Q: The target is the Wzt carbohydrate-binding domain-containing protein from Monoglobus pectinilyticus.

Target sequence: MESCVNPGNKAYSQKQRLTGALNHYGNHIGAIKNISIPKNGEFYLHENVRITVDVYISDDISLDSLGVSIALKDKFGLDLIVFQTDEPLHYGTNQINFCFENRLNSGKYTIAAGLENKNSLPITYYEYIEGAAEIKSIAPPQTFGLISAPCKIYVR

Starting minibinder: SVTVPARIGNRVTLRASERAERVRVTVTLANGRQVELIIRDLTGEQTIYPPGNDIASVEVEEE

Folding the sequences together gives this model.
């Protein structure tokens, strides 16, 4: 655990979600050890976000095609943005840093975290945690739409 | 037994008539992709939001 990256990492927010989450699935529950979100999950639109997930991978899980993911979901459970590791994972403790620009309009969103075999048929989730964390996005009042995307506009 | 009494969008309701220690949930997405989740200690109704969008079907198997 890299405690200096999350100086406001108070045990109360992340441990409770990971151990008592309402929808917590898998055959390897407990692999995902922590999810750290700075600023108590509040971000402005276009702010850079770093979400850290700590995962312990035991030797009974194949590393082949193994991925760690986070999904940002709206209030209806729709996956809006899904990030998944491309780099190989290793046995023991992995620290996964997801660094991205917040492109969500004002609202509350949940984060699901997963440890999955990316290529199995069906795709097997060794662990999947709904509501592992929450994000509140704050955008200017004149912002419309759910997601802000870059756009070049030409007027002639 | 375990059934799927309701599904609206990506929201899935499961129901167990008695405590089910281990339930395999297979979600088939509209593109044919399948996702598998294991739920432990299911009692009564539980609402889940599985990974993936555009759910075509949900199958459950108590193990």
């Amino acid at each position: 655990m890299e405690s200096c990256v999350n100086p406001g990492n108070k045990a109360y927010s992340q441990k409770q979600r990971l151990t008592g989450a309402l929808n917590h699935y898998g055959n390897h529950i407990g692999a995902i050890k922590n999810i750290s979100i700075p600023k108590n999950g509040e971000f402005y639109l276009h702010e850079n976000v770093r979400i850290t997930v700590d995962v312990y991978i035991s030797d009974d899980i194949s590393l082949d095609s193994l991925g760690v993911s986070i999904a940002l979901k709206d209030k209806f459970g729709l996956d809006l943005i899904v990030f998944q590791t491309d780099e190989p994972l290793h046995y023991g403790t992995n620290q996964i840093n997801f660094c991205f620009e917040n492109r969500l309009n004002s609202g509350k969103y949940t984060i699901a975290a997963g440890l999955e075999n990316k290529n199995s048929l069906p795709i097997t989730y060794y662990e999947y945690i709904e509501g592992a964390a929450e994000i509140k996005s704050i955008a200017p009042p004149q912002t419309f739409g759910l997601i802000s995307a870059p756009c070049k506009i030409y007027v002639r | 037994s375990v059934t799927v009494p309701a599904r609206i969008g990506n929201r899935v309701t499961l129901r167990a008539s008695e405590r089910a220690e281990r339930v395999r949930v297979t979600v088939t997405l509209a593109n044919g992709r399948q996702v598998e989740l294991i739920i432990r200690d299911l009692t009564g109704e539980q609402t889940i939001y599985p990974p993936g969008n555009d759910i075509a079907s949900v199958e459950v198997e108590e193990e």

A: The structures are computed, and every statement about binding is a prediction from a modeled interface, not a measurement.

Q: What does the binder mutant Ile39→Val/Pro50→Asn do?

A: Computed binding goes down sharply, and no reliable pose emerges. The binder's Ile39, on strand 4, rests against target Tyr25, while the backbone of loop residue Pro50 hydrogen-bonds to target Lys73. Valine shortens the contact and asparagine loosens the loop; either could matter.

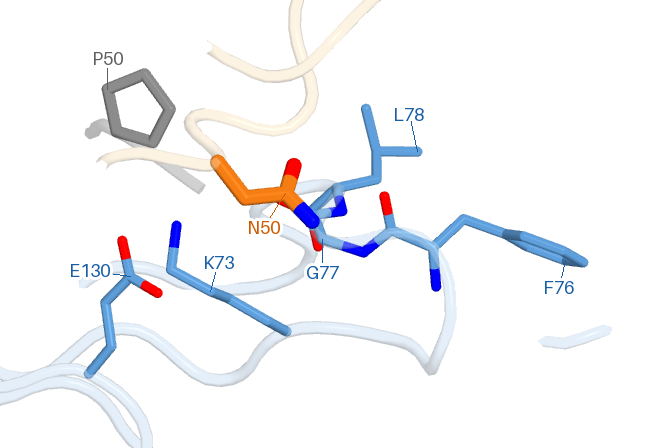
Pro50→Asn overlaid on the earlier pose, with the old side chain gray, the new one orange and target residues, including Lys73 and Phe76, blue. Only one of the repeated predictions is pictured each time, with dashes for its possible hydrogen bonds; the description keeps to bonds found in a majority of the models.

Q: And Glu36→Phe/Gln46→Arg?

A: It comes out behind in the prediction. On strand 4, Phe36 keeps the backbone pairing with target Ile123 but loses that with Tyr125. On strand 5, Arg46 touches target Asn23 without glutamine's hydrogen bond. Binder Arg33 also leaves target Ile123.

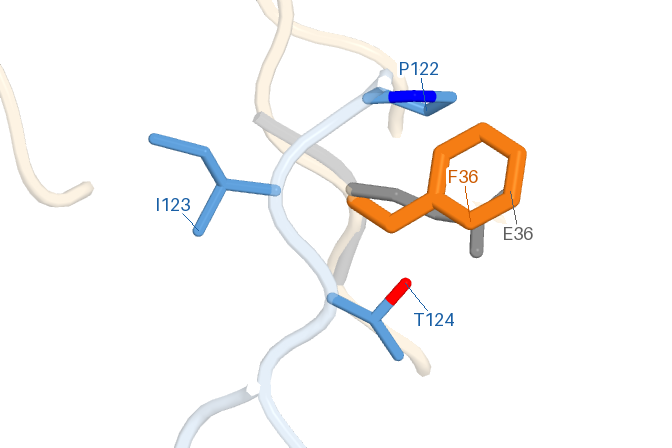
Glu36→Phe beside target Pro122, Ile123 and Thr124.

Q: What about Asn10→Thr/Pro50→Asp?

A: Computed binding falls steeply, leaving no trustworthy pose. Loop residue Asn10 only grazes target Phe76, Gly77 and Leu78, so suspicion falls more on losing proline's rigidity, though neither mutation is isolated.

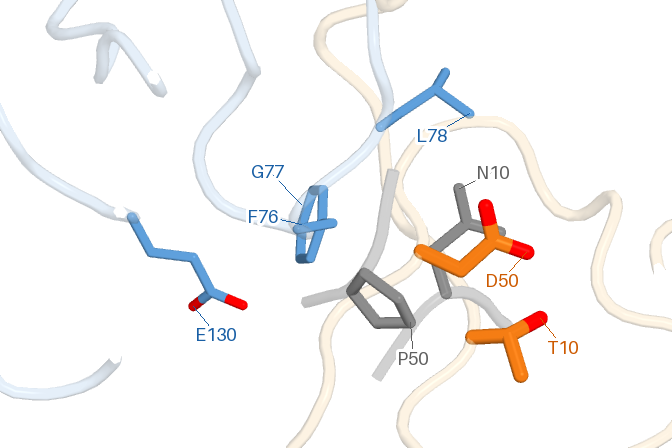
Asn10→Thr/Pro50→Asp overlaid on the earlier pose, near target Phe76, Gly77 and Leu78.

Q: How does Asn10→Gln/Pro51→Ile fare?

A: It lands far behind in the prediction, with its placement uncertain. Glutamine lengthens a marginal side chain. The loop's Pro51 nestles against target Tyr125 and Tyr128, and isoleucine may not reproduce that fit of a compact ring against aromatics.

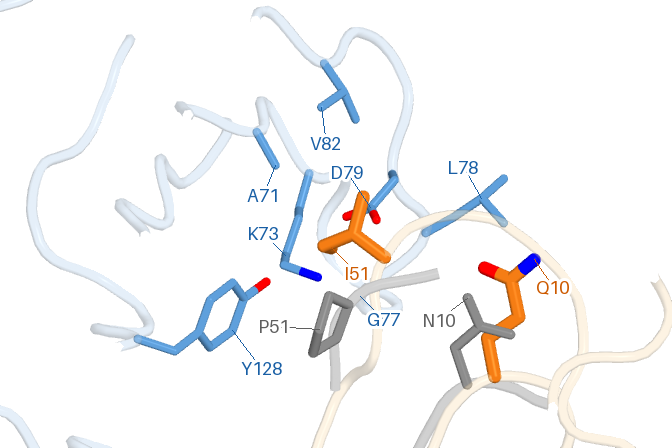
Asn10→Gln/Pro51→Ile overlaid on the earlier pose, near target Leu78 and Tyr128.

Q: Take Asn10→Phe/Glu36→Asp.

A: Computed binding goes down. Phe10 lies more fully against target Phe76, Gly77 and Leu78, and Asp36 keeps the Pro122 contact and backbone pairing with Ile123 and Tyr125. These contacts don't explain the drop.

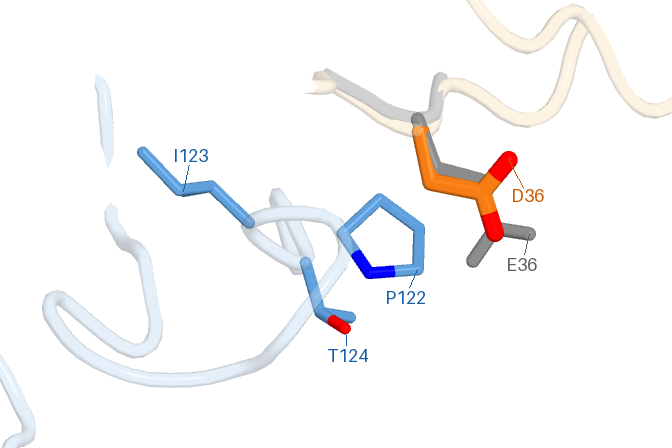
Glu36→Asp beside target Pro122, Ile123 and Thr124.

Q: What happens with Thr26→Ile/Arg40→Asn?

A: This mutant comes out ahead in the prediction and becomes the running best. On strand 4, Arg40 only brushes target Gly26 and Asn27, whereas the shorter Asn40 hydrogen-bonds to Gly26's backbone. On strand 3, position 26 goes from no lasting contact to skimming target Pro122. The new bond is a plausible, unisolated cause.

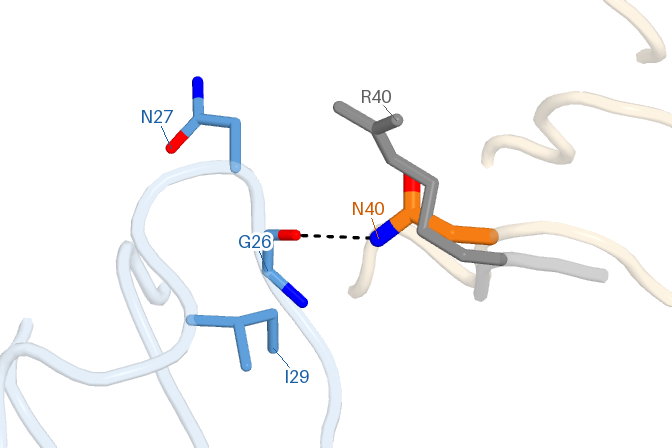
Arg40→Asn beside target Gly26, Asn27 and Ile29.

Q: And Thr47→Ser/Tyr49→Asn on that background?

A: Computed binding goes up, so both mutations join the running best. Ser47, on strand 5, preserves the backbone bond to target Asn23. In the loop, Tyr49 leans on target Phe76, Gly77 and Glu130, with a backbone bond to Glu130. Asn49 keeps that bond and adds others to Lys73 and Phe76's backbone. Binder Asn10 now bonds to target Gly77's backbone, though Leu37 loses target Tyr128. A small amide seems to suit this loop's exposed backbone.

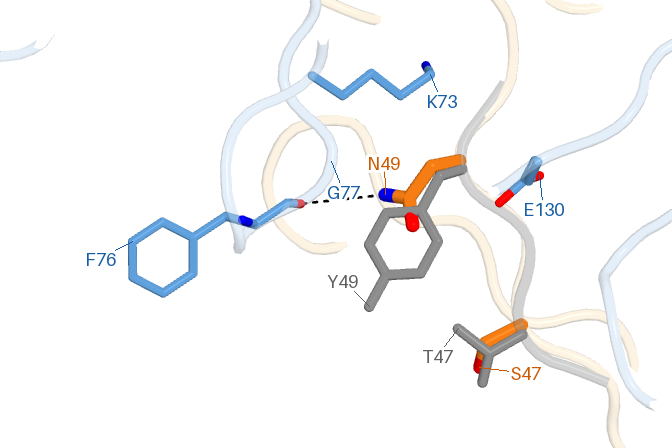
Thr47→Ser/Tyr49→Asn, with target Lys73, Phe76, Gly77 and Glu130.

Q: What does Leu37→Gln/Gln46→Lys do?

A: It falls behind the running best in the prediction. Gln37, on strand 4, still meets target Tyr25 and Tyr125, but brings a polar group to an aromatic surface. Lys46 loses the hydrogen bond to target Asn23, as arginine did, and Pro50's bond to target Lys73 disappears.

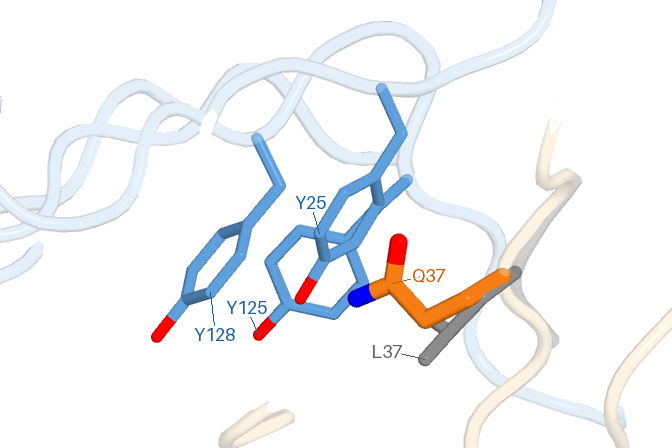
Leu37→Gln beside target Tyr25, Tyr125 and Tyr128.

Q: How about Asn10→Ile/Ile38→Ser/Asn49→Ser?

A: Computed binding drops a long way. Ile10 and Ser49 give up the asparagines' bonds to the target backbone at Gly77 and Phe76, while Ser38, on strand 4, stays paired with target Gly26. The binder also loses its Leu37 contact with target Tyr25 and its Gln46 bond to Asn23. New links from Ser49 and Arg11 to target Glu130 apparently cannot compensate.

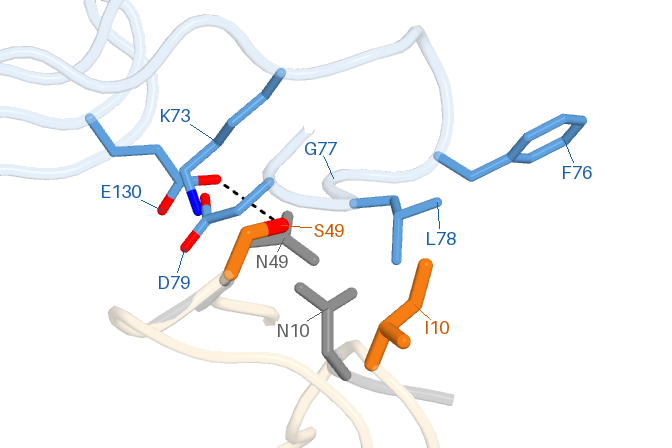
Asn10→Ile/Asn49→Ser near target Phe76, Gly77 and Glu130.

Q: And Asn10→Tyr/Pro51→Asp/Gly52→Ala?

A: The prediction puts it far behind, without a dependable pose. Tyrosine replaces the amide bonded to target Gly77, and aspartate puts charge beside the target's tyrosines. Gly52, whose backbone bonds to target Asp79, may need a loop conformation that alanine resists.

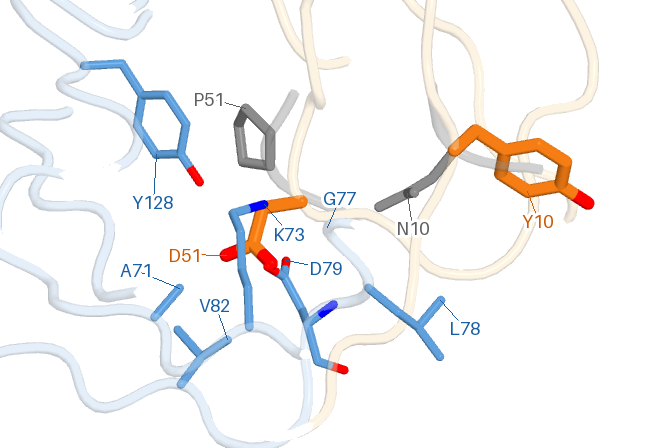
Asn10→Tyr/Pro51→Asp overlaid on the earlier pose, near target Gly77, Asp79 and Tyr128.

Q: What comes of Asn49→Met/Pro50→Asn?

A: A large fall in computed binding, with no settled pose. Methionine cannot replicate asparagine's bond to target Phe76's backbone, and losing proline probably loosens the stretch holding target Lys73.

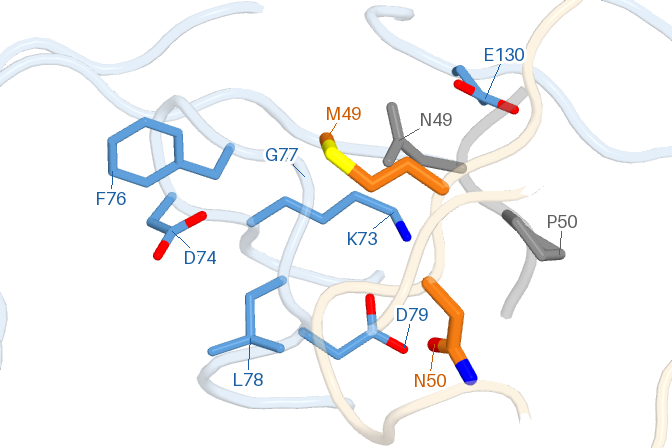
Asn49→Met/Pro50→Asn overlaid on the earlier pose, near target Lys73, Phe76 and Glu130.

Q: Consider Glu36→Gln/Leu37→Arg/Ser47→Arg.

A: It comes out well behind in the prediction and cannot be placed reliably. In the running best, Glu36 also hydrogen-bonds to target Thr124, a bond glutamine could alter. The arginines bring bulk and charge to positions that meet target Tyr25, Tyr125 and Asn23, possibly crowding them.

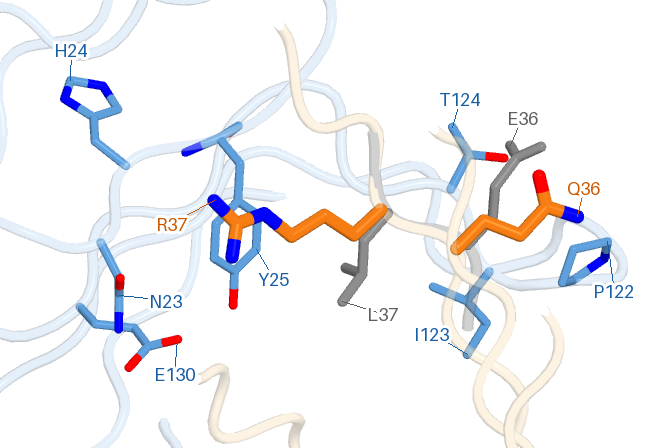
Glu36→Gln/Leu37→Arg overlaid on the earlier pose, near target Tyr25 and Thr124.

Q: What about Ile38→Ala/Pro51→Leu?

A: Computed binding goes down heavily, and the pose is unresolved. Alanine offers less surface to target Gly26 and favors strands less than isoleucine. Leucine, although hydrophobic, may lack the shape Pro51 presents to target Tyr125 and Tyr128.

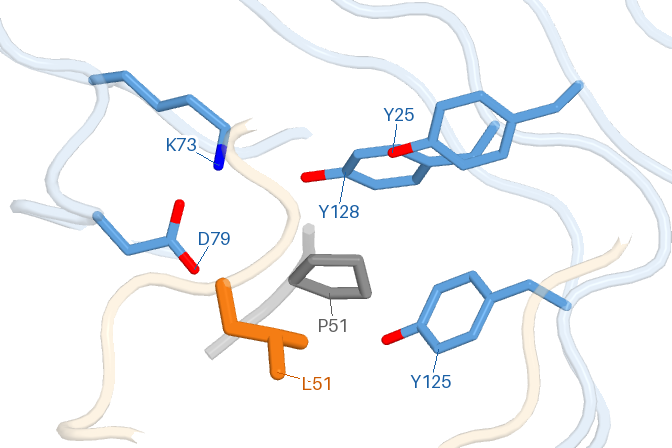
Pro51→Leu overlaid on the earlier pose, near target Tyr125 and Tyr128.

Q: And Asn10→Ala/Val35→Glu?

A: This one trails badly in the prediction, with no convincing pose. Alanine removes the amide that bonds to target Gly77. Val35, on strand 4, sits against target Tyr125, where a carboxylate is probably costly to bury.

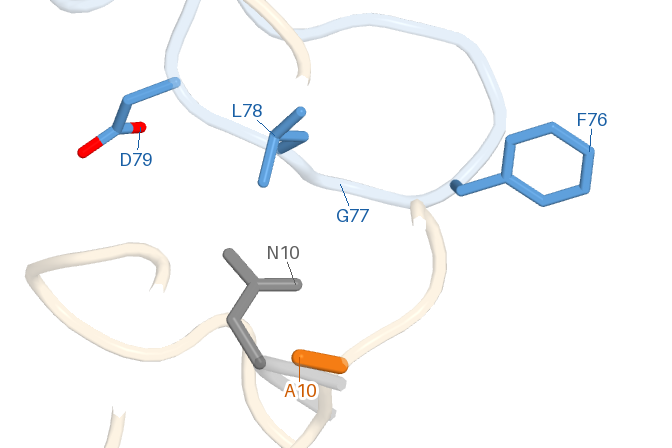
Asn10→Ala overlaid on the earlier pose, near target Gly77 and Leu78.

Q: How does Gln34→Asn/Asn49→Gln do?

A: Computed binding goes down. Asn34, on strand 4, retains the contact with target Pro122 and pairing with Ile123. Gln49 loses the bonds to target Lys73 and Phe76, suggesting that the amide's reach matters. Backbone bonds from Glu36 to target Tyr125 and Ser47 to target Asn23 also vanish, though Leu37 regains Tyr128.

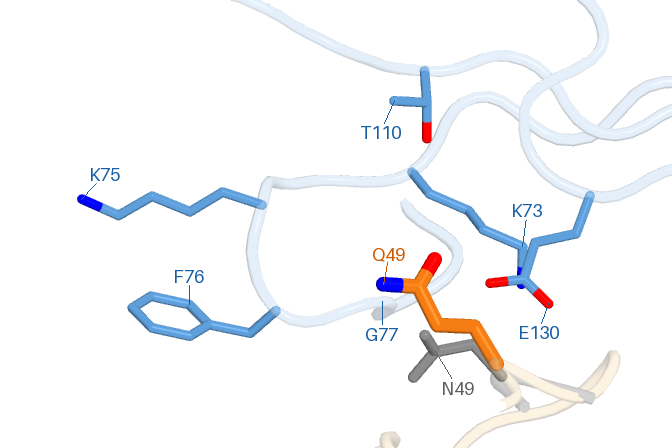
Asn49→Gln beside target Lys73, Phe76, Gly77 and Glu130.

Q: What happens with Ile48→Phe/Asn49→Ala/Pro50→Leu?

A: It ends up far behind in the prediction. On strand 5, Phe48 keeps isoleucine's contact with target Tyr25 and also reaches Asn23. Leu50 still bonds to target Lys73, but Ala49 loses the Phe76 bond and its backbone trades Lys73 for Tyr25. Binder Asn10 and Arg11 gain contacts, while Gln46 loses target Asn23 and Asn53 loses target Leu78. The loop seems to settle into a poorer fit.

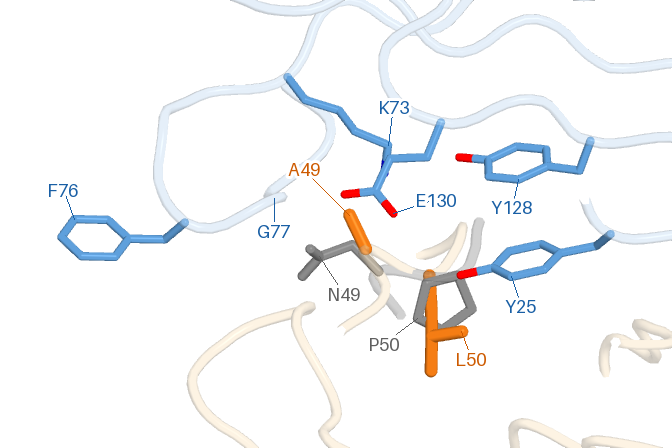
Asn49→Ala/Pro50→Leu near target Tyr25, Lys73 and Glu130.

Q: And Glu36→Asp/Leu37→Arg/Ile38→Ser?

A: Computed binding plunges, and no credible pose remains. Aspartate and serine favor strands less than the residues they replace, which may disturb pairing with target Ile123, Tyr125 and Gly26. Arginine again brings charge to the target's tyrosines.

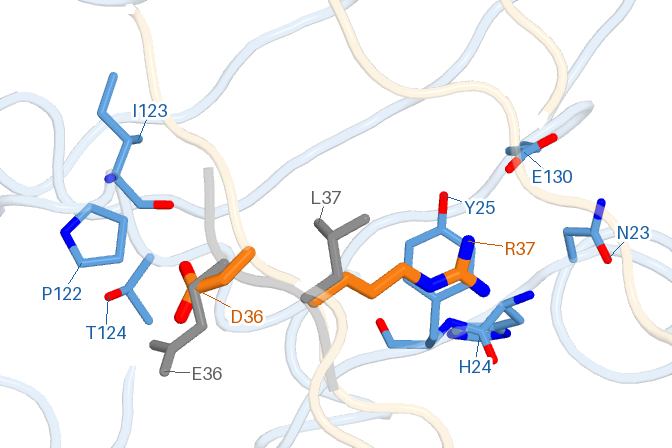
Glu36→Asp/Leu37→Arg overlaid on the earlier pose, near target Tyr25, Ile123 and Thr124.

Q: What does Arg22→Ala/Leu29→Phe/Arg33→Lys do?

A: It comes out ahead in the prediction and becomes the running best. Arg22 on strand 3 and Arg33 on strand 4 only skim target Asn27 and Ile123, respectively. Their replacements make no lasting contact, nor does either residue at position 29 on strand 3. Asn49 even loses its bond to target Phe76, so the contacts leave this gain unexplained.

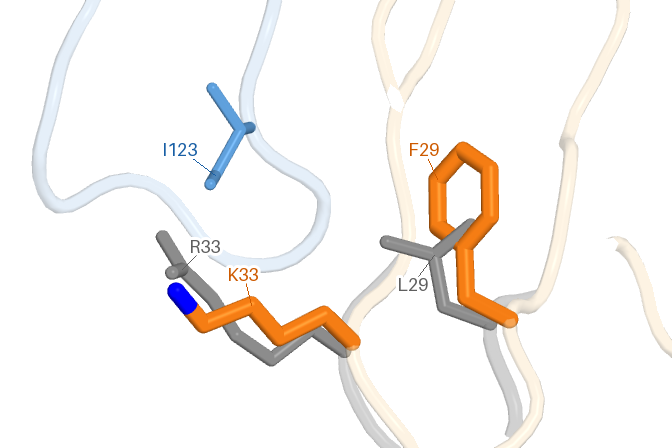
Leu29→Phe/Arg33→Lys, with target Ile123.

Q: Which design is best overall?

A: That mutant, carrying Arg22→Ala/Thr26→Ile/Leu29→Phe/Arg33→Lys/Arg40→Asn/Thr47→Ser/Tyr49→Asn. Its computed binding is far above the start's, and its interface is modeled confidently.

Final sequence: SVTVPARIGNRVTLRASERAEAVRVIVTFANGKQVELIINDLTGEQSINPPGNDIASVEVEEE

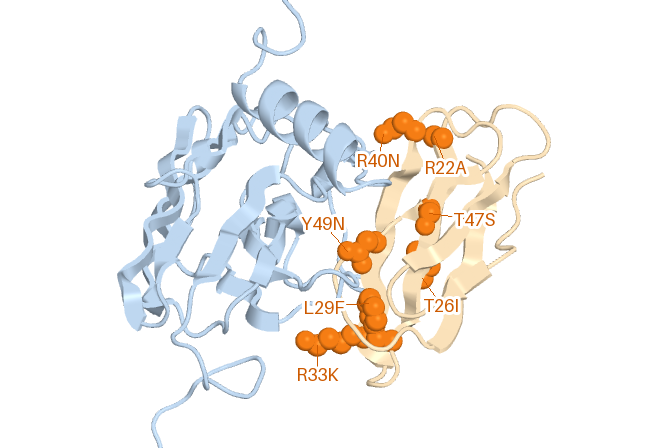
The final complex, with the target pale blue, the binder pale orange and side chains that differ from the start as orange spheres.

Q: What does this target want from a binder?

A: The predictions favor a strand whose positions 34, 36 and 38 pair with the target backbone at Ile123, Tyr125 and Gly26, with Glu36 also bonding to Thr124. Hydrophobic residues at binder positions 35, 37, 39 and 48 cover target Tyr25 and Tyr125.

Around that core they favor amides: binder Asn40 for target Gly26, Gln46 for Asn23, Asn10 for Gly77, and Asn49 for Lys73 and Gly77. The binder's Pro50, Pro51, Gly52 and Asn53 form a loop that meets target Lys73, Leu78, Asp79, Tyr125 and Tyr128.

They disfavor replacing either proline, putting polar or charged groups against the tyrosines, placing a basic residue at 46, and swapping out Asn49. Every mutant combines mutations, so each single-position preference remains an inference.